# Minibinder design against a tyrosine specific protein phosphatases domain-containing protein

The target was a tyrosine specific protein phosphatases domain-containing protein from an Acidobacteriota bacterium.

Target sequence: MKCDCVLPNLFIGPDPRDEADFEQLQAMKITVILSLQSEDDVNTSEVLSRRKAATQRALTIYNVPVVDFDRADLRRKLRDCVGALDNLLKSGEIVYLHCTAGVSRSPTVAAAFLHWKLGWSIDDALSHVTAVRNCCPDGEVIRCEAAR

Starting binder: MSEVERAAERLRRLIREFVREQGLEEPSEPLRQMIRKAILSGDPGIVEHYIQRFERYAERQRQ

All structures and binding effects described here came from computational prediction, not from laboratory tests.

## 1. K37R, G45A, R56G

The starting binder served as the parent sequence. It could not be placed reliably on the target, so K37 in helix 2 and G45 and R56 in helix 3 had no known partners. The mutant was predicted to lose affinity. Its placement was also uncertain, leaving no contacts to explain the loss.

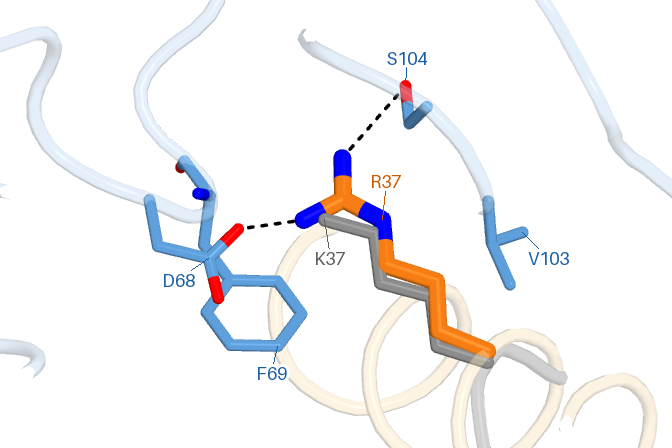
Binder change K37R with target D68, F69, V103 and S104, showing the old side chain in gray, the new one in orange and target residues in blue. Each close-up shows one of several predicted models, with close polar atoms joined by dashes; some don't hold up in repeat predictions, and the text doesn't count them.

## 2. M34Y, Y50M

Methionine and tyrosine traded places between binder helices 2 and 3, where neither had an assignable contact. Judged against the parent sequence, the pair conferred diminished predicted binding. The binding mode remained unresolved, and the cause was unclear.

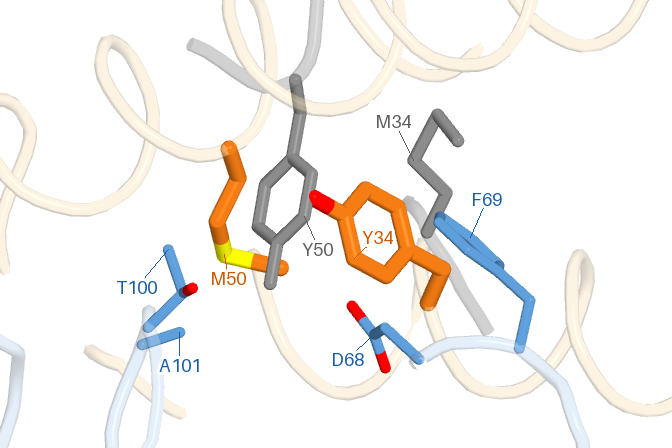
Binder changes Y50M and M34Y with target D68, F69, T100 and A101.

## 3. Q33M, K37Q, P44A

Binder Q33 and K37 in helix 2 and P44 at the start of helix 3 likewise had no known partners. Together, the changes seemed highly favorable to predicted binding, and this mutant became the parent sequence.

A defined interface emerged. Binder M33 lay against target F69 and R71, while binder Q37 hydrogen-bonded to target D68 and touched F69, V103 and S104. Binder A44 made no lasting contact. Methionine plausibly suited the exposed aromatic ring, and neutral glutamine may have fitted a partly nonpolar pocket better than lysine, but no change was tested alone.

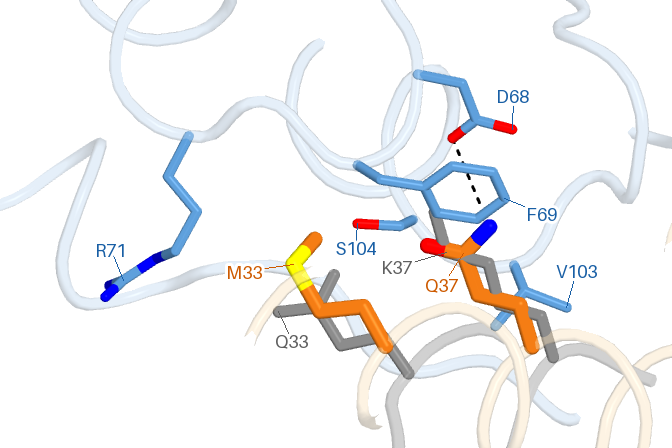
Binder changes K37Q and Q33M with target D68, F69, R71, V103 and S104.

## 4. P30I, M33E

In binder helix 2, P30 grazed target F69, and M33 rested on F69 and R71. With these changes, the binder was predicted to rank far below the parent sequence.

Binder I30 still only grazed F69. E33 kept F69 but lost R71, despite their opposite charges. The salt bridge from binder E29 to target R71 and the hydrogen bond from binder Q37 to target D68 also disappeared. A carboxylate was probably a poor substitute for methionine beside the ring, though P30I may have contributed.

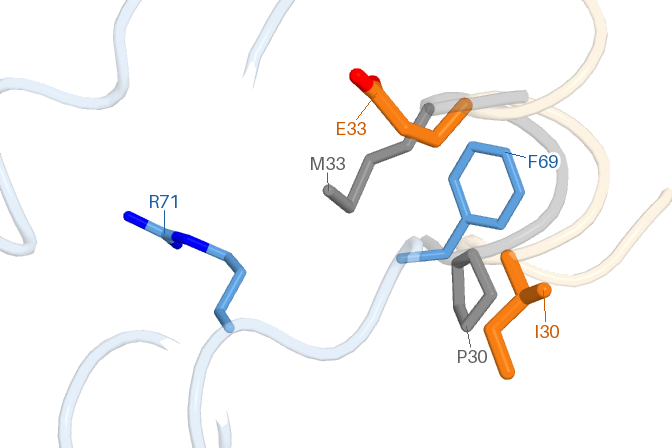
Binder changes M33E and P30I with target F69 and R71.

## 5. L31A, G42E, V47T

Binder L31 in helix 2, G42 in the following loop and V47 in helix 3 had no persistent target contacts. The mutant's modelled hold on the target was much looser than that of the parent sequence, and its position became uncertain. Trimming leucine, making valine polar or replacing a flexible loop glycine could each have disturbed the binder's own fold.

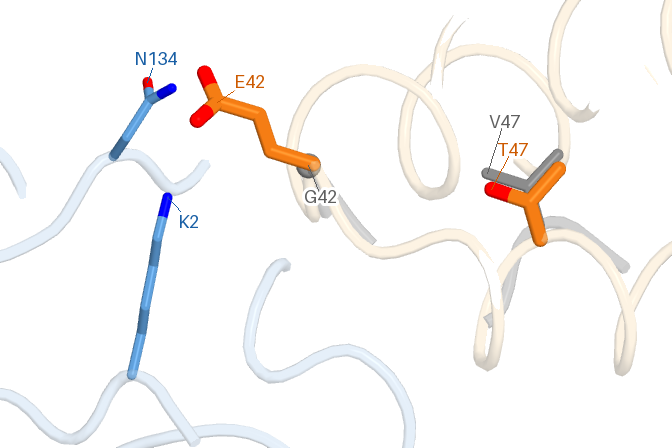
Binder changes G42E and V47T with target K2 and N134.

## 6. M33E, G42E

These changes introduced glutamates at binder M33, which touched target F69 and R71, and at G42, which had no regular partner. The mutant was predicted to lose a great deal of affinity. No dependable binding mode remained. Both changes had appeared in earlier losses, and either the missing methionine or the altered loop could have been responsible.

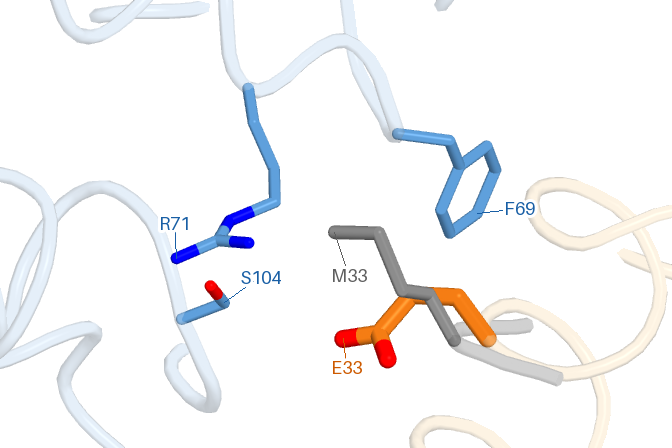
Binder change M33E with target F69, R71 and S104.

## 7. P30V, D43E, R53S

Binder P30 brushed target F69, and loop residue D43 had no stable partner. R53 in helix 3 formed salt bridges with target D41 and D68, hydrogen-bonded to the D40 backbone and leaned on D40 and F69. Against the parent sequence, the changes conferred sharply diminished predicted binding.

The mutant could not be positioned with confidence. Serine lacked both the reach and the positive charge to engage the acidic cluster, a likely factor in the loss.

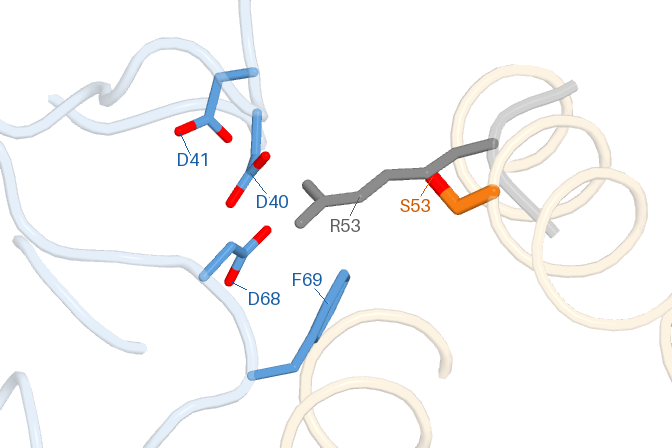
Binder change R53S, overlaid on the parent sequence's pose, with target D40, D41, D68 and F69.

## 8. P30M, M33V, I46R

Binder P30 and M33 sat by target F69, with M33 also reaching R71, and I46 in helix 3 rested on target A101. The combination appeared unfavorable to binding in the prediction.

The binder shifted. Its M30 met target F69 and S104, and its V33 moved to V103, C135 and C136. Binder R46 formed salt bridges with target D15 and D21, bonded to the D15 backbone and touched M1, P14 and R17. Binder E29 left target R71 for C136, and binder Q37 traded target D68 for the N134 backbone. The new contacts apparently did not repay the loss of the earlier arrangement.

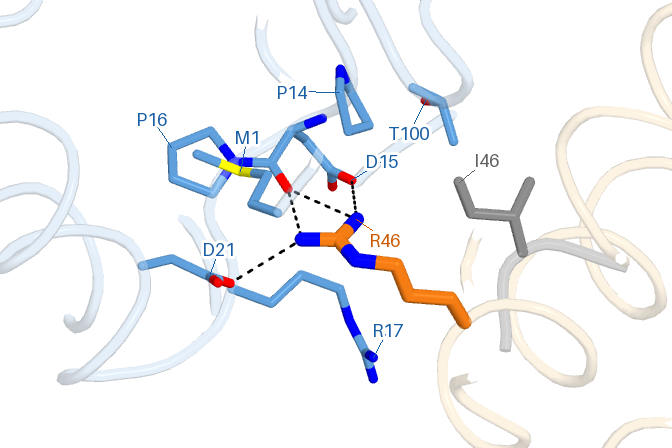
Binder change I46R with target M1, P14, D15, R17 and D21.

## 9. M34L, I46V

Binder M34 in helix 2 contacted target F69, and I46 contacted target A101. With both replaced, the binder was expected to rank well below the parent sequence. Its placement was no longer reliable. Both new residues were hydrophobic but had less reach, suggesting that shape mattered at one or both sites.

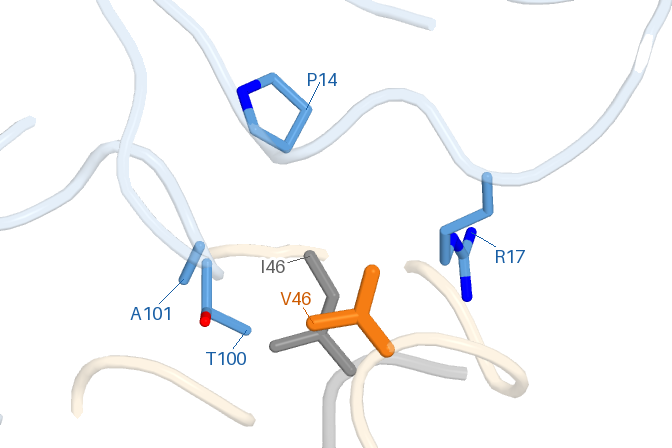
Binder change I46V with target P14, R17, T100 and A101.

## 10. R16N, P30I, M33N

Binder R16 in helix 1 had no lasting target contact, P30 skimmed target F69, and M33 covered F69 and R71. The mutant's computed hold was far looser than that of the parent sequence. No clear binding mode was found. Short, polar asparagine probably could not replace methionine at position 33, although the other changes confounded that reading.

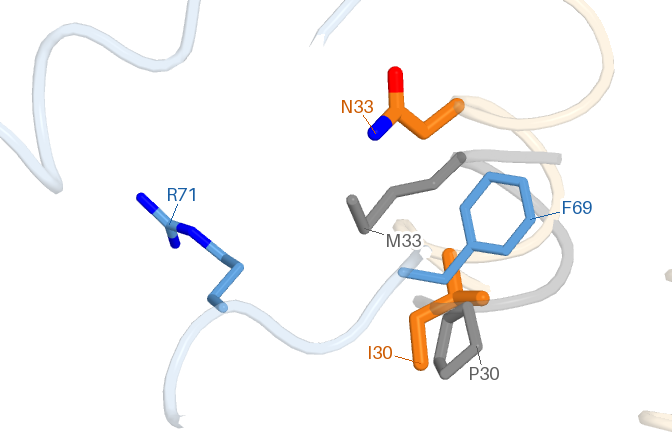
Binder changes M33N and P30I with target F69 and R71.

## 11. L40M, Y50P

Binder L40 in helix 2 touched target V103, and Y50 in helix 3 lay against target F69 and A101. The mutant suffered a large predicted loss of affinity. It had no well-defined position. Proline removed an aromatic contact and probably distorted the helix, which obscured any effect of L40M.

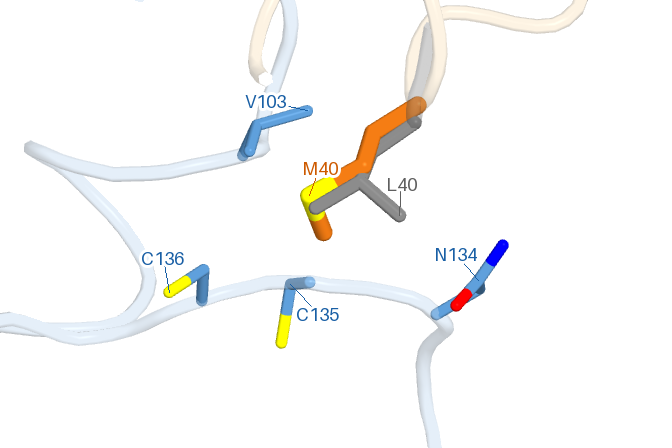
Binder change L40M, overlaid on the parent sequence's pose, with target V103, N134, C135 and C136.

## 12. M33Q, R53K

Binder M33, against target F69 and R71, reverted to glutamine, while R53, facing target D40, D41 and D68, became lysine. Judged against the parent sequence, the pair conferred greatly diminished binding in the model. The binding mode again became uncertain. Since lysine preserved the charge, losing the nonpolar methionine was the likelier cause.

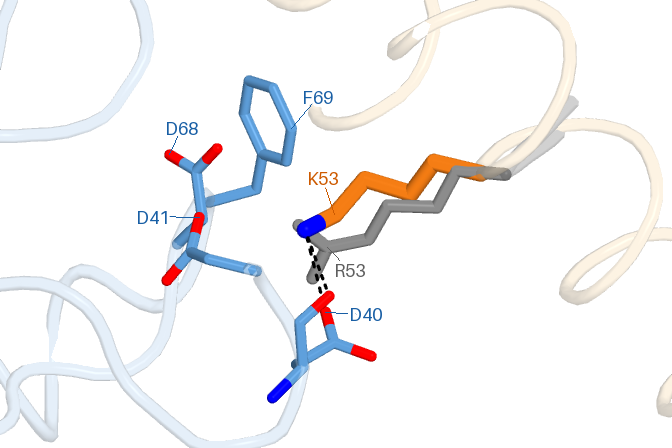
Binder change R53K with target D40, D41, D68 and F69.

## 13. V19A, R53K

Binder V19 in helix 1 had no consistent target contact, whereas R53 engaged the target's acidic cluster and F69. These changes seemed favorable to predicted binding and were carried into the parent sequence.

Binder K53 kept its hydrogen bond to the target D40 backbone and its F69 contact, but formed a salt bridge with D40 instead of D41 and D68. Binder L40 gained target C135, binder Q37 lost its bond to target D68, and binder A19 remained unengaged. Lysine evidently could serve here, which pointed further to M33Q in the previous loss, but the gain could not be separated from V19A.

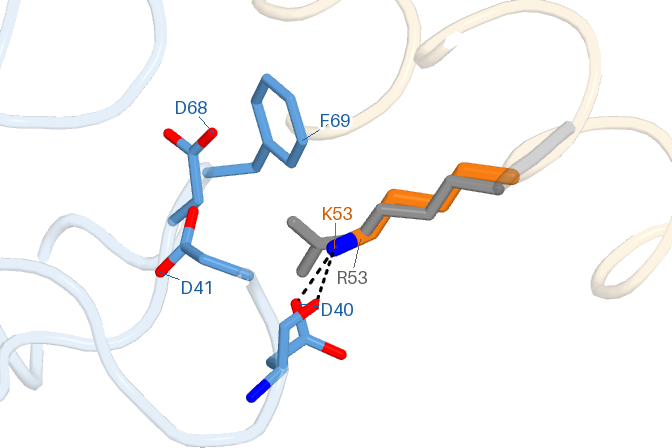
Binder change R53K with target D40, D41, D68 and F69.

## 14. V4A, G45A

Binder V4 in helix 1 had no regular partner, and G45 in helix 3 lightly touched target R17. With both as alanine, the binder was predicted to rank above the parent sequence, which it replaced.

Neither alanine added a contact, but binder Q37 regained its hydrogen bond to target D68. Alanine favors helices and may have steadied the binder. G45A had also been part of the first mutant, so its own contribution remained uncertain.

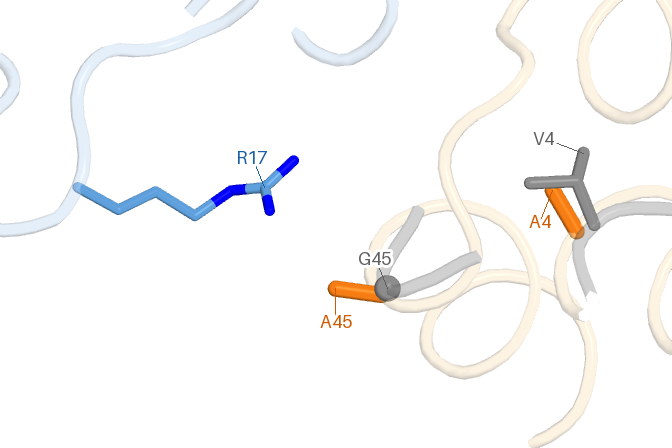
Binder changes G45A and V4A with target R17.

## 15. M34Y, R36I

In binder helix 2, M34 touched target F69 and R36 touched target C136. The mutant's predicted hold was much looser than that of the parent sequence. Both new residues kept those partners, but binder M33 lost target R71. Bulky tyrosine or branched isoleucine may have nudged the helix, though the contacts hardly explained so large a loss.

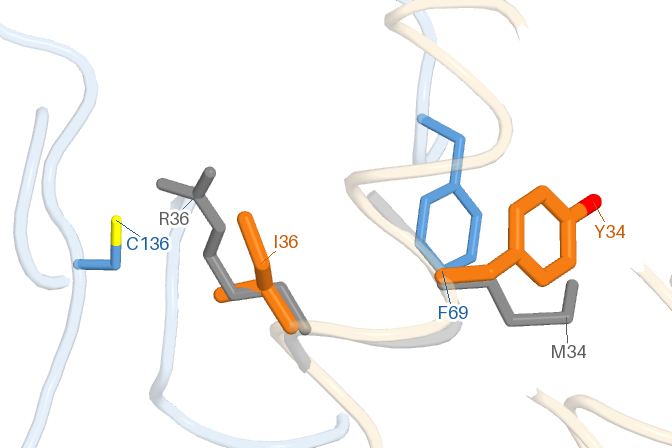
Binder changes M34Y and R36I with target F69 and C136.

## 16. R36I, I46L

Binder R36 lay against target C136, and I46 against target A101. The mutant was computed to lose much of its affinity. It could no longer be placed reliably. R36I was shared with the previous loss and so was suspect, but leucine's different branching may also have fitted poorly at position 46.

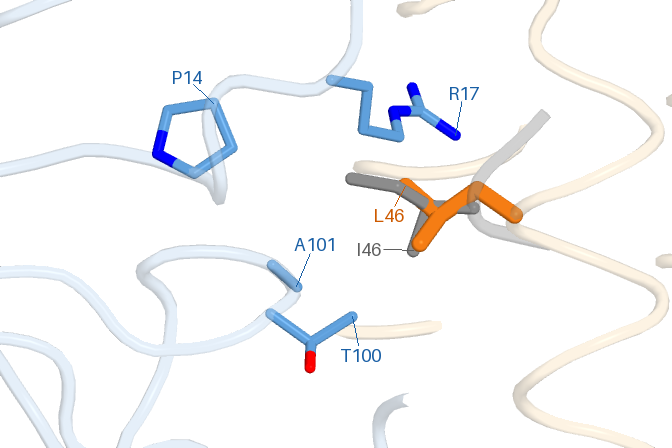
Binder change I46L with target P14, R17, T100 and A101.

## Final design and what the predictions favored

Mutant 14 was the best overall, carrying V4A, V19A, Q33M, K37Q, P44A, G45A and R53K. Its predicted binding was far better than that of the starting binder, and its interface was modelled with confidence.

Final binder: MSEAERAAERLRRLIREFAREQGLEEPSEPLRMMIRQAILSGDAAIVEHYIQKFERYAERQRQ

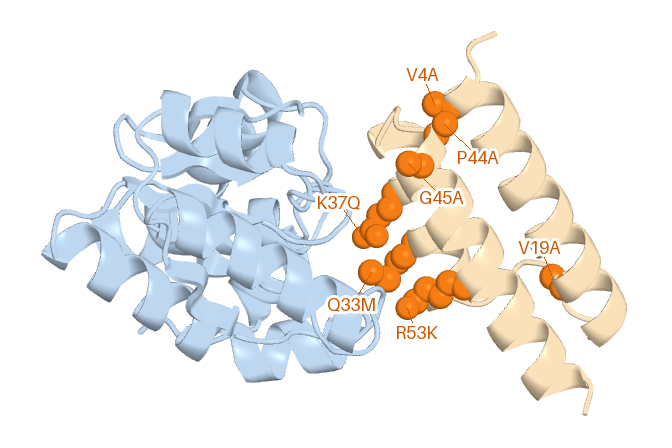
The final complex, with the target in pale blue, the binder in pale orange and side chains that differ from the start as orange spheres.

The predictions favored surrounding target F69 with binder helices 2 and 3, using flexible methionines at 33 and 34, an aromatic Y50 and a neutral Q37 that also hydrogen-bonded to target D68. Nonpolar binder L40 covered target V103 and C135, and binder I46 covered target A101. The long binder R36 lay against target C136.

Complementary charges bordered this core: binder E29 with target R71, binder D43 with target R17, and a long positive side chain at binder position 53, best modelled as lysine, with target D40.

The predictions disfavored mutants with polar or short residues at binder position 33, serine at 53, proline at 50, glutamate at 42, isoleucine at 36, or replacements at 30, 34 or 46. Every change was tested alongside others, so these preferences remained inferences.